# Mutating a minibinder against a Klebsiella DUF2272 protein

The target is a DUF2272 domain-containing protein from Klebsiella.

Target sequence: MPFSAQQLSQVVINEWDRWGTYPGTPNLKSQHLESQAKFSPIVHQYWQSIGADLDGTSPYAWSAAFICFCIKQIGYTGHDFPLKSYHSEYCAYIYAGKYPKFSLLDPELTPVQVGDIICKRRPDANGNYHEPLTYYSAISFYNNILVDDNNNFDSHSDIVIEVNDGTILAVGGNVSDAVASSTYDLTSNGGLNMNDAPFLAIIRINS

Starting binder sequence: MSLKEKQLKRARKAFEQMKEDFIEVFEQLVNNPGASKKTQEKRIKFLRVIAENMERLAKEMEEVEKELQ

Folding the sequences together gives this model.
Amino acid sequence: MPFSAQQLSQVVINEWDRWGTYPGTPNLKSQHLESQAKFSPIVHQYWQSIGADLDGTSPYAWSAAFICFCIKQIGYTGHDFPLKSYHSEYCAYIYAGKYPKFSLLDPELTPVQVGDIICKRRPDANGNYHEPLTYYSAISFYNNILVDDNNNFDSHSDIVIEVNDGTILAVGGNVSDAVASSTYDLTSNGGLNMNDAPFLAIIRINS
Amino acid sequence: MSLKEKQLKRARKAFEQMKEDFIEVFEQLVNNPGASKKTQEKRIKFLRVIAENMERLAKEMEEVEKELQ
């Protein structure tokens, strides 16, 4: 695991501490943390990392801005990582080889490491999943996004901070309107269990 | 079916979809001579993007096939 991956994990842990959330906090979303006076300026910092003048009261998802903020906090720039408001868009650019300091990896085949960014498909409002649902099925969608950014699809990414026997702990932005953790299962191969969600990618800092 | 065999099967499906996308956009390029210059330039760009990513996927499939041997 490169030193940069350890730094990324530590940045994410520091952000999580600023929010003070815990795994399993009941009714976290009902507290509307992102729009509170304490936290809305923090969400503004995440948006500023990608050049947007938005904050926690804005009606836009900030989970990708959070990832970009964390990456910039360890010294990377927009030349190193594609600073985008959609997870699907920065995945498309990395898959295309435009940002060679990062790799886009098949989440089913790749043993998860601390500092990995894990990207999953989001369901529609009715809880139904639509393509893309796998690493390989996403590639056609990345081609469309690279030509026209209106082709972005709903997704979410978290940063892995801990790998246990059979599970991982990851932290993301805009999780129940906060920075918060999620626990995910691993398969016997050490990859992400697709029963938890349709994972599309692992983004890894190259050594 | 092994995980590597599943991977190869899925990669072949993705490659087939990109081929179909390429053919569709190529037909639009050829069959719409009245389309704007900007529209035709976008179609050419899309064909290039598909071709580049088909090459990348072909390399991935070749590596998986080698591991199955």
């Amino acid at each position: 695991m490169p030193f940069s991956a350890q730094q990324l994990s530590q940045v994410v842990i520091n952000e999580w501490d600023r929010w003070g959330t815990y795994p399993g906090t009941p009714n976290l979303k009902s507290q509307h943390l992102e729009s509170q006076a304490k936290f809305s300026p923090i969400v503004h910092q995440y948006w500023q990392s990608i050049g947007a003048d938005l904050d926690g009261t804005s009606p836009y998802a900030w989970s990708a801005a959070f990832i970009c903020f964390c990456i910039k906090q360890i010294g990377y720039t927009g030349h190193d990582f594609p600073l985008k408001s959609y997870h699907s868009e920065y995945c498309a650019y990395i898959y295309a080889g435009k940002y060679p300091k990062f790799s886009l990896l098949d989440p089913e085949l790749t043993p998860v490491q601390v500092g990995d960014i894990i990207c999953k498909r989001r369901p529609d409002a009715n809880g139904n999943y639509h393509e893309p649902l796998t690493y390989y099925s996403a590639i056609s969608f990345y081609n469309n996004i690279l030509v026209d950014d209106n082709n972005n699809f709903d997704s979410h990414s978290d940063i892995v901070i801990e790998v246990n026997d059979g599970t991982i702990l990851a932290v993301g932005g805009n999780v129940s309107d906060a920075v918060a953790s999620s626990t995910y299962d691993l398969t016997s191969n050490g990859g992400l269990n697709m029963n938890d969600a349709p994972f599309l990618a692992i983004i890894r800092i190259n050594s | 079916m092994s995980l590597k065999e599943k991977q190869l099967k899925r990669a072949r499906k993705a490659f087939e979809q990109m081929k179909e996308d390429f053919i569709e956009v190529f037909e639009q390029l050829v069959n719409n001579p009245g389309a704007s210059k900007k529209t035709q330039e976008k179609r050419i760009k899309f064909l290039r993007v598909i071709a580049e990513n088909m090459e990348r996927l072909a390399k991935e499939m070749e590596e998986v096939e080698k591991e199955l041997q």

All structures and effects described here are computed predictions, and none has been confirmed by experiment.

## Around the target's Tyr95 and Tyr136

What happens on mutating Leu57 to Ile, where the binder's second helix rests against the target's Tyr136 and Ile139? The candidate is predicted to bind far more weakly, with no reliable placement on the target. Isoleucine is just as hydrophobic but branches closer to the backbone, so shape probably matters here.

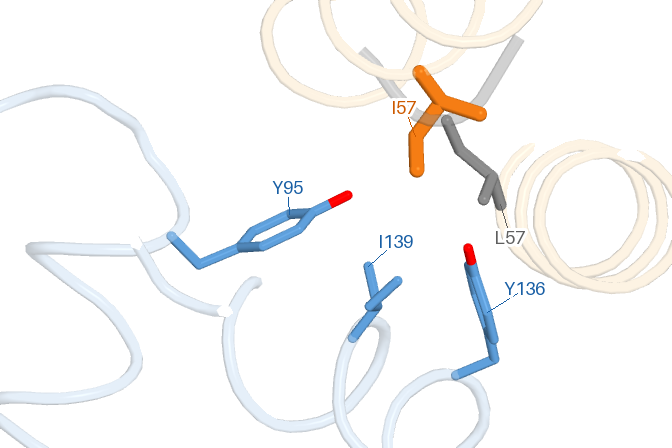
Leu57 to Ile near target Tyr95, Tyr136 and Ile139, with the old side chain gray, the new one orange and target residues blue. The close-ups each come from a single predicted structure, whose polar contacts are dashed; the text goes by what most predictions agree on, which may be fewer bonds.

In the binder's first helix, Gln7 touches target Leu109 and Tyr136 and hydrogen-bonds to the latter. How does Gln7 to Phe fare? Predicted binding is much weaker, and the docking becomes uncertain. The ring is bulkier and cannot make that hydrogen bond, and either could be responsible.

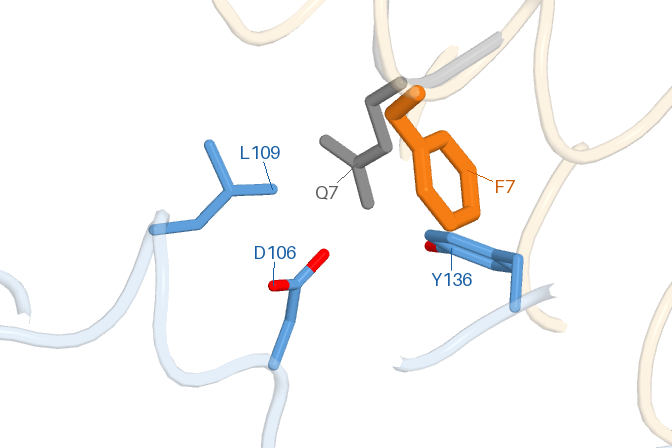
Gln7 to Phe, overlaid on the parent pose, near target Asp106, Leu109 and Tyr136.

What about Arg56 to Trp, in the binder's second helix, where arginine lies against target Tyr95 and Ala96 and hydrogen-bonds to their backbone? This candidate is expected to bind far more weakly and finds no convincing pose. A rigid indole probably cannot reach backbone carbonyls as arginine's flexible, donor-rich side chain does.

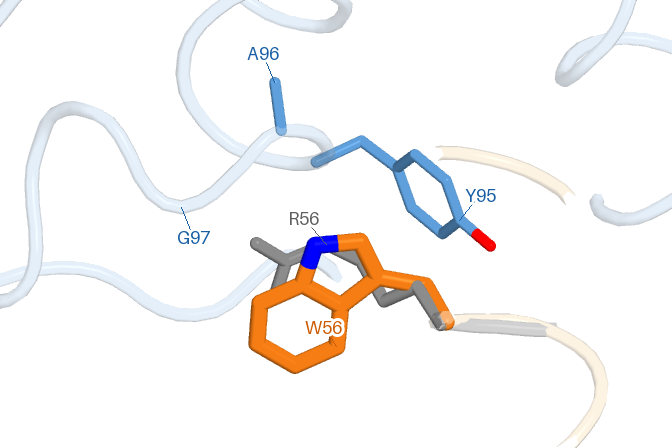
Arg56 to Trp, overlaid on the parent pose, near target Tyr95, Ala96 and Gly97.

And Arg56 to Ala, which puts a methyl group at that same contact? Again the model predicts much weaker binding, without a dependable pose. Alanine is unlikely to clash, which suggests that arginine's own interactions are being missed.

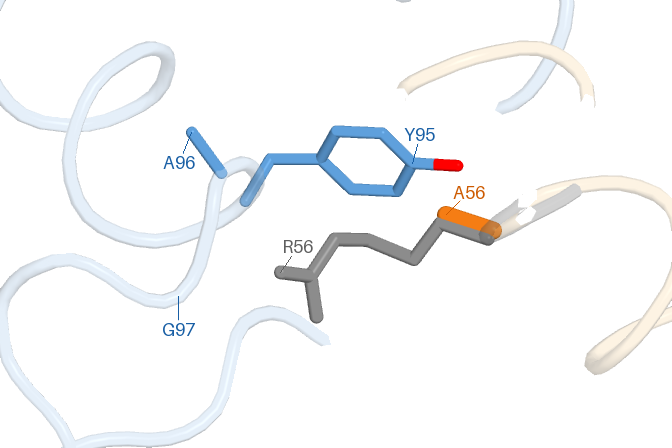
Arg56 to Ala, overlaid on the parent pose, near target Tyr95, Ala96 and Gly97.

What does Gln7 to Leu do at the binder's contact with target Leu109 and Tyr136? The candidate is predicted to bind far more weakly, and its position is unresolved. Leucine is close to glutamine in size, so the missing polar amide is a likelier explanation than bulk, for phenylalanine too.

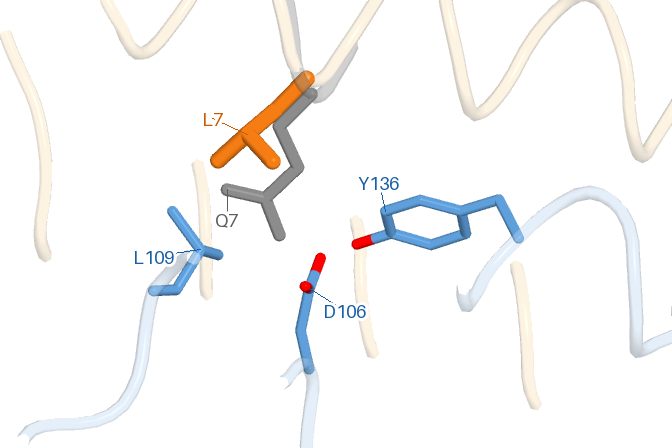
Gln7 to Leu near target Asp106, Leu109 and Tyr136.

How does Arg56 to Glu, a charge reversal, play out against the target's Tyr95 and Ala96? Computed binding weakens sharply, and no trustworthy arrangement emerges. Glutamate's carboxylate cannot donate hydrogen bonds and may be repelled by the backbone oxygens.

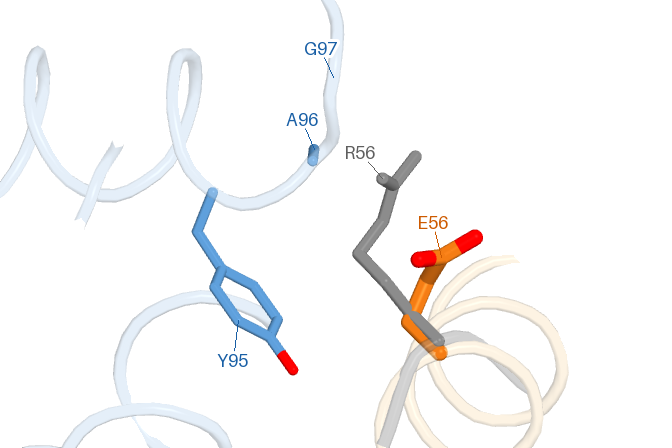
Arg56 to Glu, overlaid on the parent pose, near target Tyr95, Ala96 and Gly97.

Binder Ala14, in the first helix, sits against target Tyr136, which Leu57 also touches along with Ile139. What follows from Ala14 to Val together with Leu57 to Phe? The pair is predicted to bind far more weakly, with no clear docking. Two larger side chains may crowd Tyr136, though neither can be singled out.

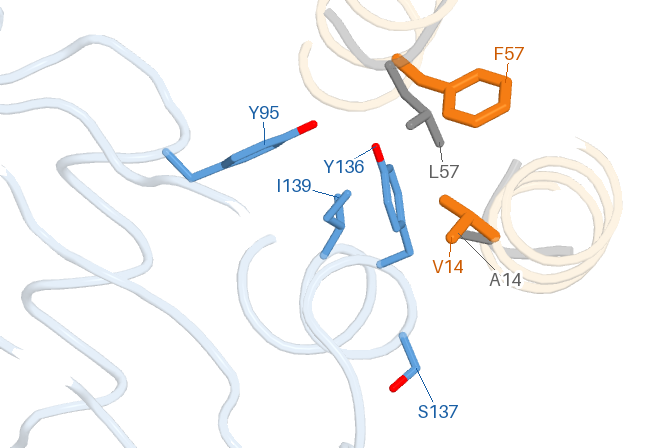
Ala14 to Val and Leu57 to Phe, overlaid on the parent pose, near target Tyr95, Tyr136 and Ile139.

What if Arg56 to Glu, at the Tyr95 and Ala96 contact, is combined with Glu60 to Asp, where the binder only grazes target Tyr95, Tyr135 and Tyr136? Predicted binding is much weaker and the pose uncertain. Glu56 alone does the same, so this says little about Asp60 except that it offers no rescue.

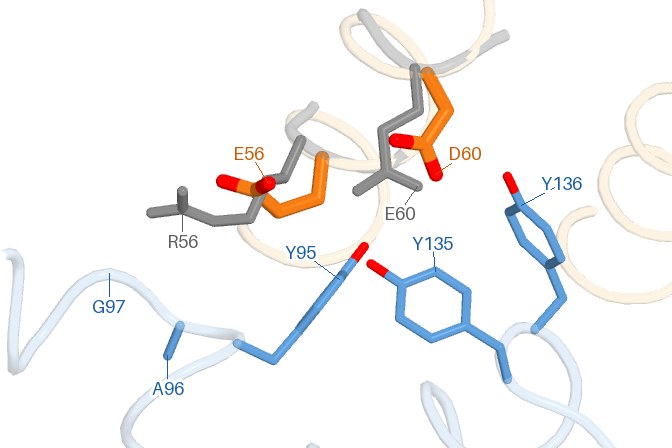
Arg56 to Glu and Glu60 to Asp, overlaid on the parent pose, near target Tyr95, Ala96, Tyr135 and Tyr136.

## Around the target's Val147

Val49, in the binder's second helix, nestles against target Asn143, Leu146 and Val147. What does Val49 to Glu bring? The candidate is expected to bind more weakly and has no well-defined pose. Burying a charge against this largely nonpolar patch is probably costly. The starting design remains the parent sequence.

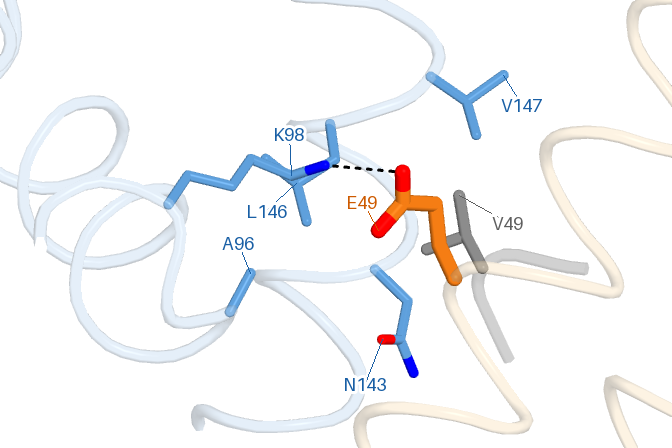
Val49 to Glu near target Asn143, Leu146 and Val147.

Further along that helix, Lys42 touches target Val147 and forms a salt bridge with Asp148. What comes of Lys42 to Tyr? This candidate is predicted to bind far more tightly and becomes the parent sequence. Tyr42 gives up the salt bridge but still contacts Val147, which binder Lys45 now touches too. Elsewhere, binder Glu60 gains a hydrogen bond to target Tyr136, while binder Asn53 loses its packing against target Asn143. Covering the valine with a ring may be worth more than an exposed ion pair.

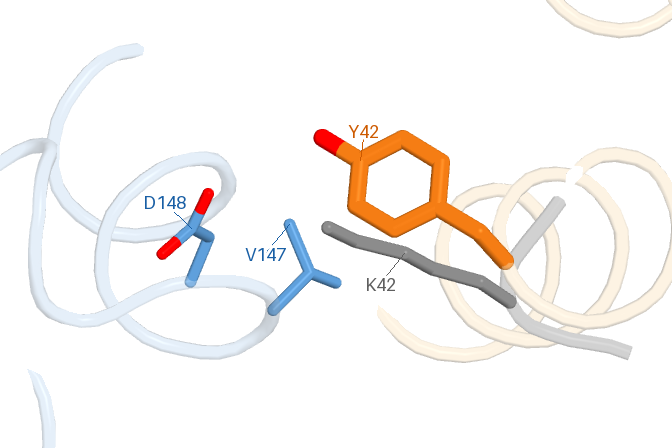
Lys42 to Tyr beside target Val147 and Asp148.

## Along the binder's first helix

With Tyr42 in place, what is the effect of Gln17 to Asn, at a residue that only brushes target Ser140? Modelled binding is weaker, so the mutation is dropped. Asn17 makes no lasting contact with the target. So faint a contact hardly explains the result, though asparagine's lower helix propensity may contribute.

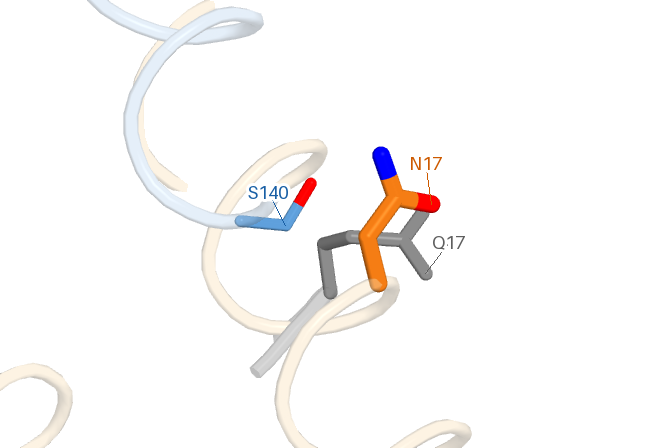
Gln17 to Asn near target Ser140.

Binder Arg10 forms a salt bridge with target Glu108 and leans on Tyr136. Where does Arg10 to Gln lead? The candidate is predicted to bind more tightly and takes over as the parent sequence. Gln10 stays against Tyr136, and binder Lys6, a turn away, now pairs with Glu108. That handover may be why arginine's charge can be spared, although it does not clearly explain the gain.

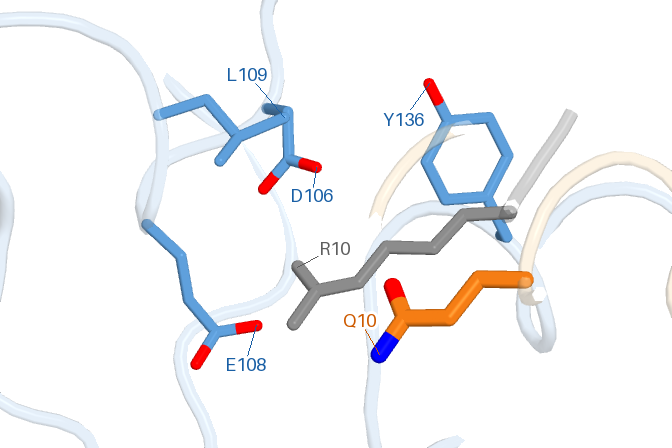
Arg10 to Gln near target Glu108, Leu109 and Tyr136.

## Along the binder's second helix

What about Phe46 to Met, where the binder's ring covers target Asn143, Asn144 and Val147? Predicted binding is weaker than for the parent sequence. Met46 keeps Asn144 and Val147 but loses Asn143, suggesting that a broad ring spans this surface better than a slender chain.

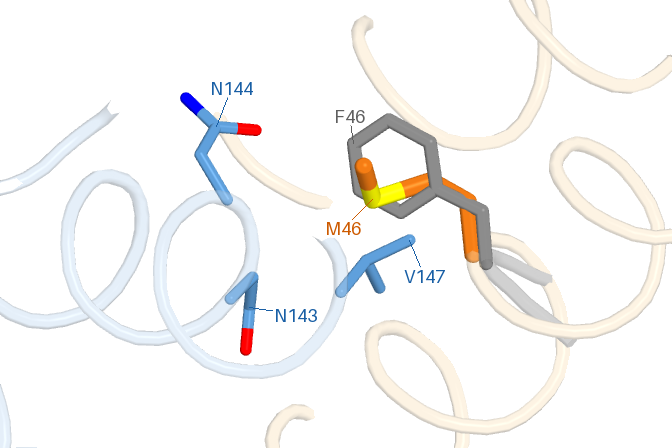
Phe46 to Met beside target Asn143, Asn144 and Val147.

How does the current parent sequence respond to Arg56 to Ile, at the hydrogen-bonded contact with target Tyr95 and Ala96? The candidate is expected to bind far more weakly. Ile56 still lies against both residues, but the backbone hydrogen bonds are gone. Their loss is a plausible common cause for all the replacements tried here.

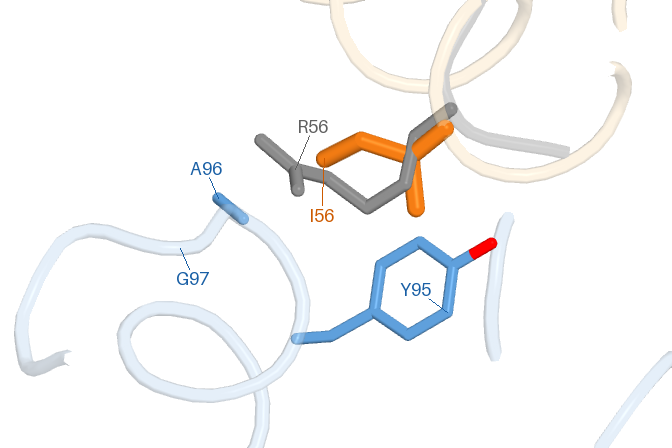
Arg56 to Ile near target Tyr95, Ala96 and Gly97.

## The ends of the binder

Neither Lys4, in the first helix, nor Val64, in the second, touches the target consistently. What do Lys4 to Thr and Val64 to Leu do together? The candidate is predicted to bind more tightly, and both mutations are kept. Thr4 still has no regular contact, while Leu64 just reaches target Leu109 and Tyr136. Binder Gln7 switches its hydrogen bonding from Tyr136 to target Asp106 and Glu108, binder Leu3 gains contact with Glu108, and binder Glu60 loses its packing and hydrogen bond with Tyr136. The helices may settle a little differently, but neither mutation can be credited alone.

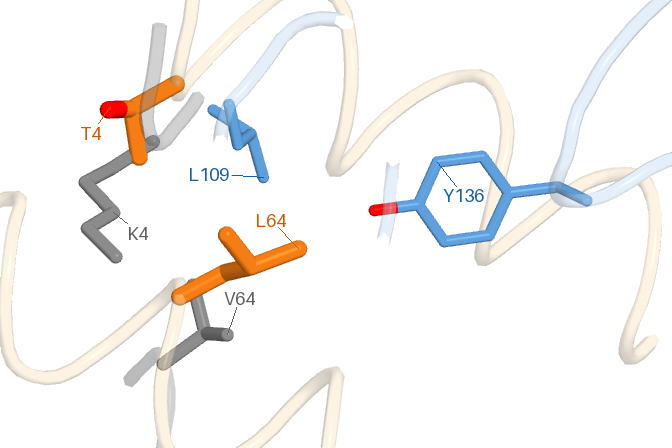
Lys4 to Thr and Val64 to Leu, with target Leu109 and Tyr136.

## The interface as a whole

The best design carries Thr4, Gln10, Tyr42 and Leu64. It has a confidently modelled interface and is predicted to bind far more tightly than the starting design.

Final binder sequence: MSLTEKQLKQARKAFEQMKEDFIEVFEQLVNNPGASKKTQEYRIKFLRVIAENMERLAKEMEELEKELQ

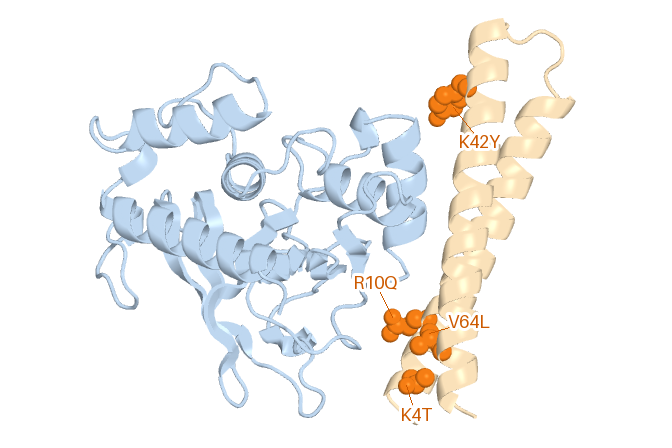
The final complex, with the target pale blue, the binder pale orange and the side chains that differ from the start as orange spheres.

What does this target want from a binder? The predictions favor arginine at binder position 56, hydrogen-bonding to the backbone of target Tyr95 and Ala96, and a polar glutamine at 7, beside target Asp106, Glu108 and Leu109. Around target Tyr136, they favor leucine at 57 and glutamine over arginine at 10, with binder Lys6 pairing with Glu108. On the target helix bearing Asn143 and Val147, they favor aromatic rings at binder positions 42 and 46 and a nonpolar valine at 49. Thr4 and Leu64 are supported only as a pair.

The predictions argue against replacing Arg56, putting a hydrophobic residue at 7, using isoleucine at 57, enlarging 14 and 57 together, placing a negative charge at 49, using methionine at 46 or shortening Gln17 to Asn.